Learning to design a minibinder for THEM4

The target is acyl-coenzyme A thioesterase THEM4 from Mycobacteriaceae.

Target sequence: MGCGPQNPHGLHLVVYRSGDTVYADVTFDERHIGAPGLAHGGAVAAACDDVLGFALWIAGAPAVTRSLTVEYLQPVVLHRSHRITAHVATREGRVLHIGATGTDPEGTTRFTAKAVFVVVTADHFAAYGDVAAFEHLLRRLGGNGASSDPES

Starting binder: SFPRNPGDRLLSETETLNYLTSLIFTHIYLAYRALHGDEEDLKEFEEFSKEIIRVLDEHLEEAKREKNPAKREMVEKMLKIVYGYIERVKRAQ

A model of the two together, with the target as the first chain:
Amino acid sequence: MGCGPQNPHGLHLVVYRSGDTVYADVTFDERHIGAPGLAHGGAVAAACDDVLGFALWIAGAPAVTRSLTVEYLQPVVLHRSHRITAHVATREGRVLHIGATGTDPEGTTRFTAKAVFVVVTADHFAAYGDVAAFEHLLRRLGGNGASSDPES
Amino acid sequence: SFPRNPGDRLLSETETLNYLTSLIFTHIYLAYRALHGDEEDLKEFEEFSKEIIRVLDEHLEEAKREKNPAKREMVEKMLKIVYGYIERVKRAQ
Repeated sequence: MGCGPQNPHGLHLVVYRSGDTVYADVTFDERHIGAPGLAHGGAVAAACDDVLGFALWIAGAPAVTRSLTVEYLQPVVLHRSHRITAHVATREGRVLHIGATGTDPEGTTRFTAKAVFVVVTADHFAAYGDVAAFEHLLRRLGGNGASSDPES
Repeated sequence: SFPRNPGDRLLSETETLNYLTSLIFTHIYLAYRALHGDEEDLKEFEEFSKEIIRVLDEHLEEAKREKNPAKREMVEKMLKIVYGYIERVKRAQ
């Protein structure tokens, strides 16, 4: 079985672009339960992070999440559609600030998110992360003849 | 349910974006190694560059068949990054 009842990566969101914003409609179900009838905060955060990643690519920058802050303003009800809308708020060099809101079908804002992303370049790679961990991943993906694309 | 604006365009599914993003980060890492390493690092970078271009070109053609300019533009930005590092590593030779 997957990661247990809090497997937020099972959402497989379909994302659309409208001008400088991106959005996706998400419906949480029993896999995402946190309290009776309500989505777990972690599932909401994972959905936000996924949509924020698309907004990042609208900006044309390969970046990693430095921080993600989610504010849960109203209960997020299971089996109800919520629209997550995201946009790049500001960019200061390699640092991007991206914001998102989650609304229900009645127009109520149920949650908001703010994220800070840092653009990754070859010049700043060591500051970005653990080179040894990346080398381990790379050997698994490319060094034994196996494709890193699960679809190919 | 939410209405869609008729002008909105499908961008992609999250699983596909995550896969392509992983390939881009791997390519940047290999560029880093090629810029600071030996002939073996350069060879690995060149081999992966061919593979990532092949994968991205397939997605570009898919976006064209779907007549999806937003998806096409996203893949074109990814290709621009890839070719940028190929040029940079080449100039460092």

Every structure and every effect on binding described here is predicted by computer, not measured.

Problem. In helix 1, binder Y29 lies against target F125, V131, F134 and L138 and hydrogen-bonds to target E135, which also forms a salt bridge with binder R33. How do Y29F and R33N affect the predicted thermodynamic favourability of binding?

Solution. It goes down sharply, and the starting design remains the parent. The mutant cannot be placed reliably on the target. Removing both partners of target E135 is a plausible cause.

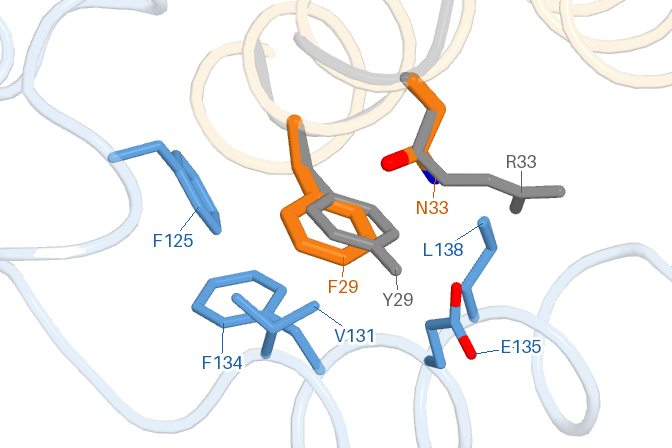
Y29F and R33N overlaid on the parent's pose, with old side chains gray, new ones orange, and target F125, V131, F134, E135 and L138 blue. Throughout, dashed lines are the polar contacts of just the one model drawn; the text follows the consensus of the predictions, so the two can differ.

Problem. Binder E13, in the strand, grazes target L13, V14 and F54, while binder E73, in helix 3, forms a salt bridge with target R17. With E13P and E73M, would you expect a stronger or weaker binder?

Solution. Weaker, by prediction, so the parent stays. Binder P13 has no lasting contact, M73 rests on target R17 and I58, and the pose shifts, costing binder F2 part of its packing. The lost charge pair or proline's constrained backbone could be responsible.

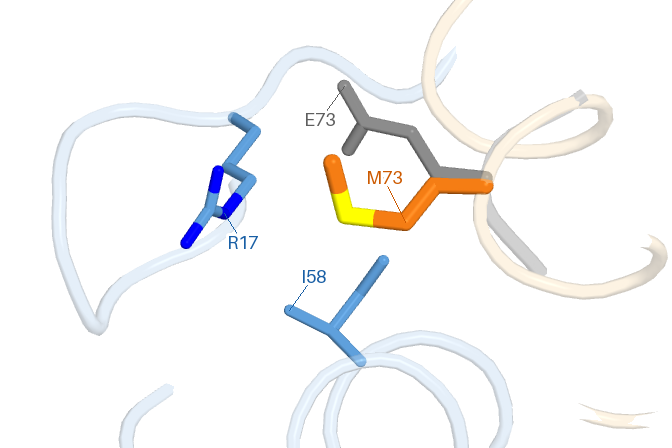
E73M beside target R17 and I58, with the parent overlaid on the new pose.

Problem. Binder E15, in helix 1, touches and hydrogen-bonds to target H12. Binder K77, in helix 3, hydrogen-bonds to the backbone of target I58 and touches G60. Is the effect of E15D with K77L on computed affinity positive, negative, or null?

Solution. Strongly negative, and both are dropped. Binder D15 keeps its hydrogen bond, but L77 only packs against target W57 and G60. The pose shifts and helix 1 loses hydrophobic contacts, perhaps because the longer original side chains help position the binder.

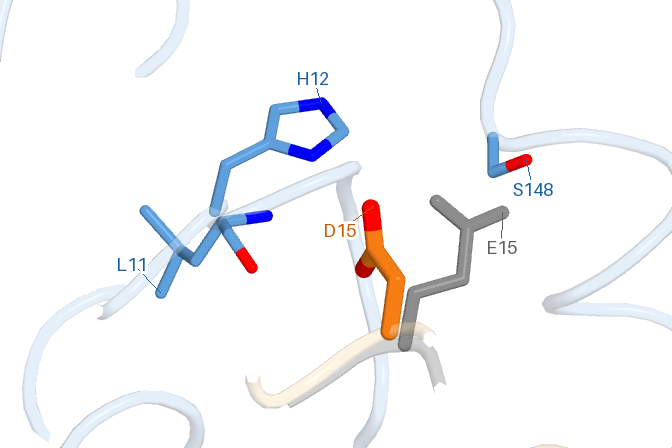
E15D with target L11, H12 and S148.

Problem. Binder L30, in helix 1, contacts target L138, and binder M74, in helix 3, contacts target W57. Choose one label for the predicted effect of L30R with M74K: beneficial, detrimental, or neutral.

Solution. Highly detrimental, so the parent stands. The binder adopts a different pose, with its R30 bonding to target D50 and the L13 backbone, and its K74 just reaching target L141. Charges probably fit poorly into the original hydrophobic contacts.

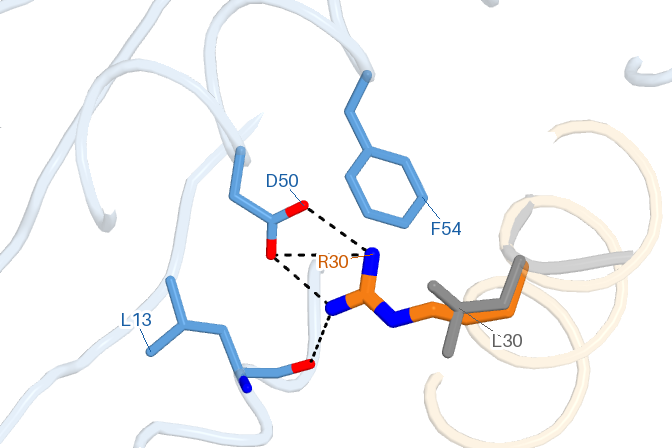
L30R near target L13, D50 and F54, with the parent overlaid on the new pose.

Problem. The binder's terminal S1 brushes target P105, and its strand residue R9 pairs backbone to backbone with target R17. Good or bad for predicted binding: S1N with R9Y?

Solution. Good, and this mutant becomes the parent. Binder N1 makes no stable contact, Y9 keeps the backbone bond, and L30 leaves target L138. These contacts do not explain the gain.

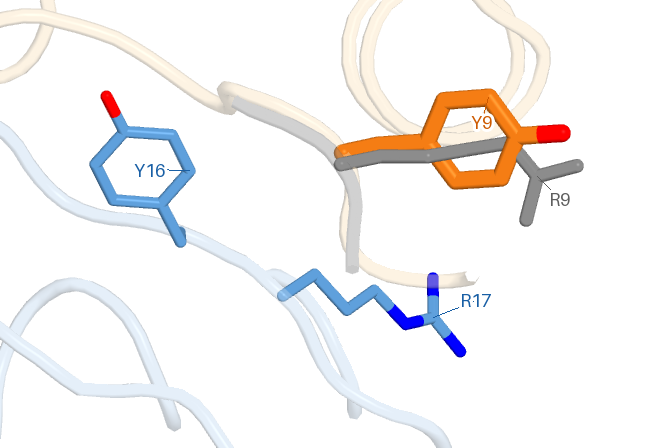
R9Y beside target Y16 and R17.

Problem. In helix 1, binder L23 has no regular target contact and L35 skims target A122. In helix 2, binder E51 skims target S147. How does the computed favourability of binding respond to L23K, L35G and E51H?

Solution. It falls steeply, and none is kept. No dependable pose emerges. Since these positions hardly meet the target, the damage may lie in the binder's own fold: glycine tends to destabilise helices, and lysine replaces leucine poorly in packing.

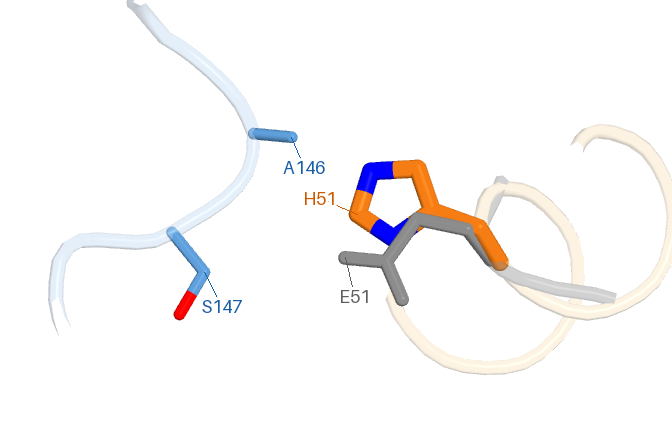
E51H overlaid on the parent's pose, near target A146 and S147.

Problem. Binder F25, in the middle of helix 1, nestles against target P62, A63, V64 and V120, while binder E13 grazes target L13, V14 and F54. Would E13K and F25P give a stronger or weaker predicted binder?

Solution. Much weaker in the model, so the parent stays. Binder K13 remains peripheral, P25 only brushes target F125 and F134, and binder L17 and T21 lose target W57. Proline probably both vacates the aromatic ring's site and distorts the helix, though its effect is not isolated.

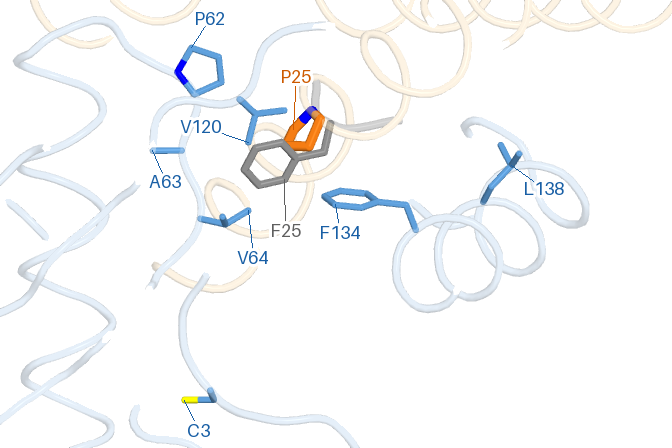
F25P among target P62, A63, V64, V120 and F134.

Problem. Binder Y19, in helix 1, scarcely reaches target S147. Binder R33 pairs with target E135 but lies near the like-charged R139. Binder Y85, in helix 3, rests on target A122 and hydrogen-bonds to its backbone. Are Y19V, R33Y and Y85I together beneficial, detrimental, or neutral for modelled binding?

Solution. Detrimental, and all are discarded. Binder Y33 meets target V131, but V19 and I85 find no steady partner, and binder I28 loses target A122. The new packing apparently cannot repay the lost salt bridge and hold on A122.

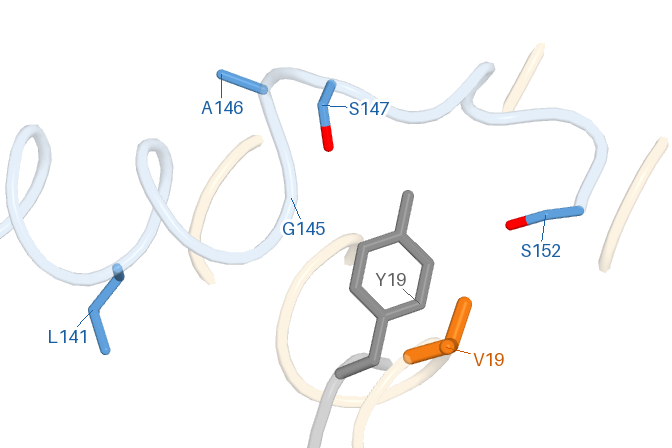
Y19V near target L141, G145, A146 and S147.

Problem. Binder R4, in the opening loop, and L10, in the strand, both lean on target Y16. Is the predicted effect of R4F with L10V on affinity positive, negative, or null?

Solution. Negative, leaving the parent unchanged. Both still touch target Y16, with F4 adding target Y23 and V10 adding target V14, while binder K77 loses target G60. The contacts offer no clear explanation.

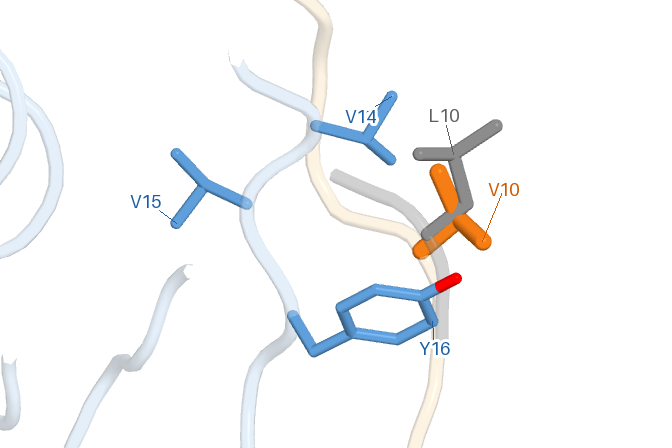
L10V beside target V14, V15 and Y16.

Problem. Binder L11, in the strand, pairs with the backbone of target V15 and contacts Y16 and F54. Binder T26, in helix 1, grazes target L138. Good or bad for computed binding: L11I with T26I?

Solution. Neither, so the parent is retained. Binder I11 keeps the pairing and adds packing against target V15 and R17, while binder I26 reaches target L137 and L141. Extra hydrophobic contact brings no evident reward here.

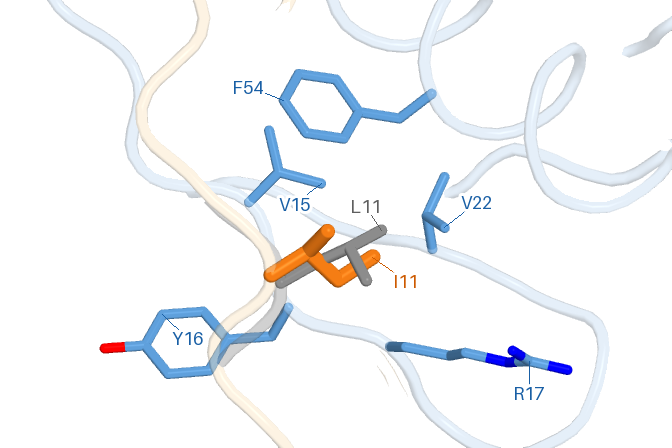
L11I among target V15, Y16, R17, V22 and F54.

Problem. Binder P3, in the opening loop, hydrogen-bonds through its backbone to target R83, and binder Y19 brushes target S147. What do P3K and Y19F do to the predicted favourability of binding?

Solution. It is essentially unaffected, and neither is adopted. Binder K3 keeps the bond, F19 has no persistent contact, and R4 gains target Y23. Presumably neither the proline ring nor the tyrosine hydroxyl contributes much.

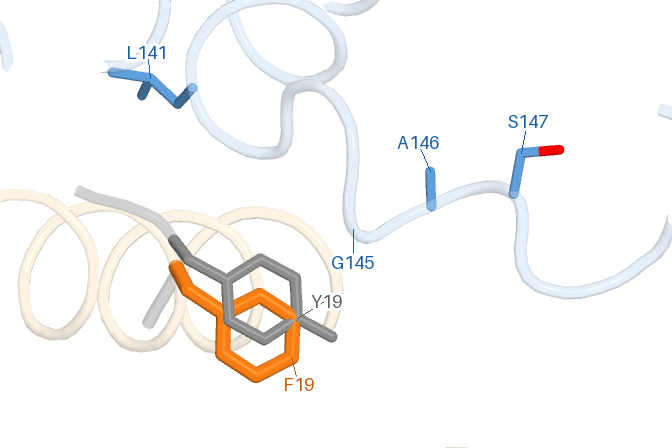
Y19F near target L141, G145, A146 and S147.

Problem. Binder S12, in the strand, pairs with the backbone of target V15 and touches F54. Binder L17, in helix 1, sits against target F54 and W57. If S12G and L17N are made, do you expect a stronger or weaker binder?

Solution. Stronger, by prediction, and this is the new parent. Binder G12 keeps only the backbone bond, and N17 touches target F54 but not W57. The reduced packing does not account for the improvement.

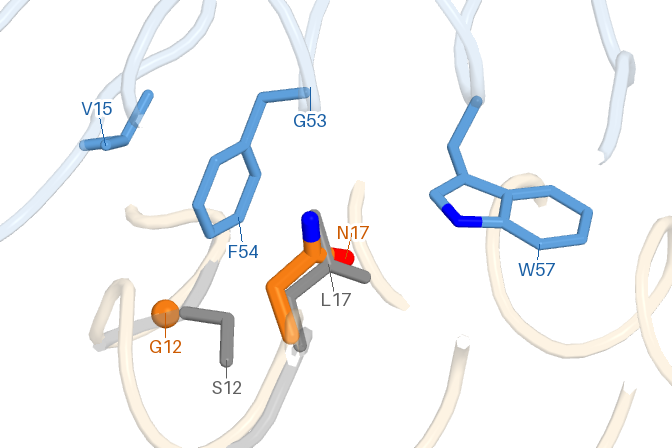
S12G and L17N with target V15, G53, F54 and W57.

Problem. Binder T14, at the start of helix 1, hydrogen-bonds to the backbone of target L13 and packs against L13, D50 and F54. Binder E13 still grazes target L13, V14 and F54. Is the effect of E13D with T14S on modelled affinity positive, negative, or null?

Solution. About null, so the parent stays. Binder D13 remains marginal. Binder S14 loses target F54 but adds a hydrogen bond to the backbone of target L11, and binder N18 gains one to target D50. The gains and loss may cancel.

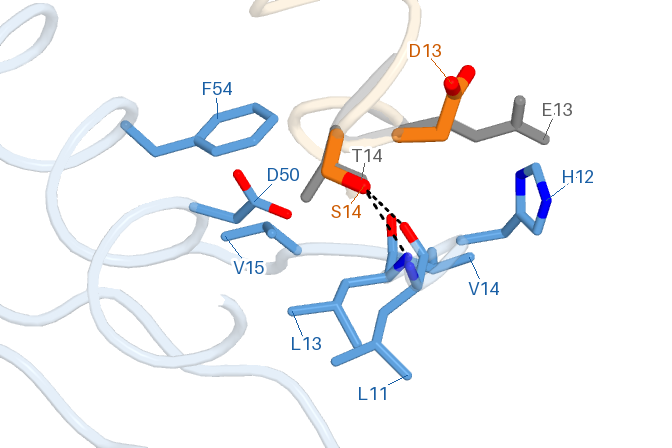
T14S and E13D near target L11, L13, V14, D50 and F54.

Problem. Binder R4 now both touches and hydrogen-bonds to target Y16, binder E13 keeps its glancing contacts, and Y19 has no stable partner. Which label fits the predicted effect of R4Q, E13R and Y19R: beneficial, detrimental, or neutral?

Solution. Neutral, and none is carried forward. Binder Q4 meets target Y16 without the hydrogen bond, while R13 and R19 engage little or nothing. Elsewhere, binder R33 regains its salt bridge to target E135, and binder F25 loses a contact with target L141. The substituted sites seem tolerant of these polar residues.

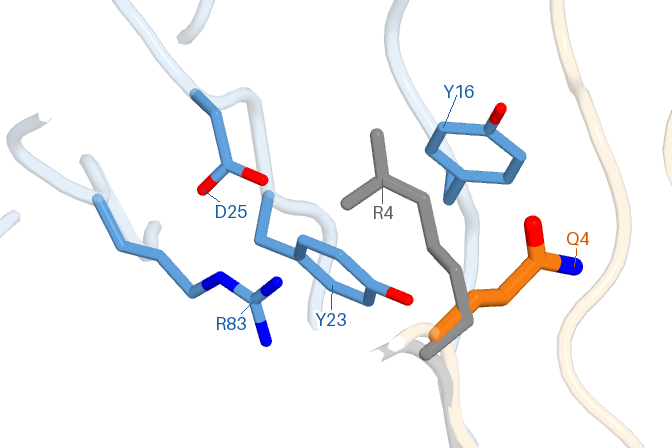
R4Q with target Y16, Y23, D25 and R83.

Problem. Binder I81, in helix 3, contacts target W57 and P62. Binder T14 sits against target L13, D50 and F54, next to the loosely engaged binder E13. Good or bad for predicted binding: E13T, T14S and I81V?

Solution. Good, and all three are kept. Binder T13 stays peripheral, V81 keeps both partners, and S14 holds its bonds to target L13 but loses F54. Binder N18 gains a hydrogen bond to target D50. That bond also appears in the neutral mutant with E13D and T14S, so E13T or I81V may contribute, though neither is tested alone.

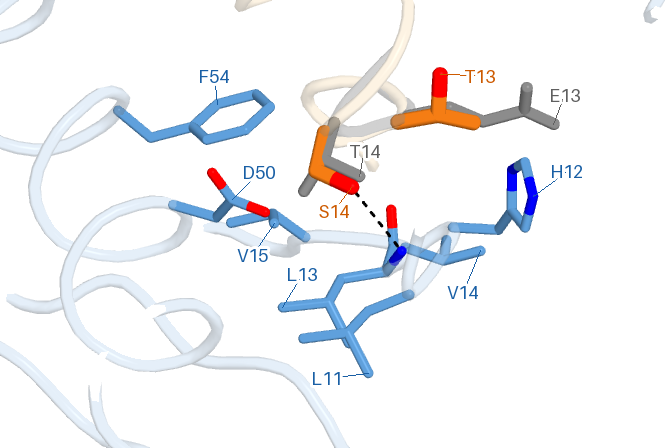
T14S and E13T near target L13, V14, D50 and F54.

This mutant is the best design overall, and its predicted binding is far better than the starting binder's. It carries S1N, R9Y, S12G, E13T, T14S, L17N and I81V.

Final binder: NFPRNPGDYLLGTSETNNYLTSLIFTHIYLAYRALHGDEEDLKEFEEFSKEIIRVLDEHLEEAKREKNPAKREMVEKMLKVVYGYIERVKRAQ

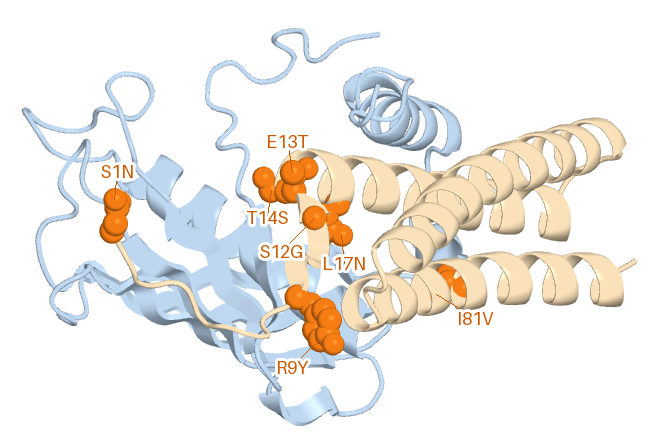
The whole final complex, with the target pale blue, the binder pale orange, and side chains that differ from the start as orange spheres.

The predictions favour a binder whose positions 9, 11, 12 and 14 pair with the backbone of target R17, V15 and L13. Side chains can vary there, and the best design has small ones at 12 and 14. Around this pairing, binder F2 lays an aromatic ring near target H82 and P105, while polar binder D8, E15 and N18 hydrogen-bond to target Y23, H12 and D50, respectively.

On the helices, the predictions favour hydrophobic side chains at binder 24, 74, 78 and 81 around target W57, with valine sufficient at 81, and binder F25 and I28 covering the patch around target P62 and V120. They also favour keeping the polar links: binder Y29 and R33 to target E135, binder K77 to the backbone of target I58, and binder Y85 to that of target A122.

They disfavour mutants that strip those links, put charges at binder 23, 30 or 74, or bring proline or glycine into helix 1. Because every mutant combines substitutions, these preferences for individual positions remain inferences.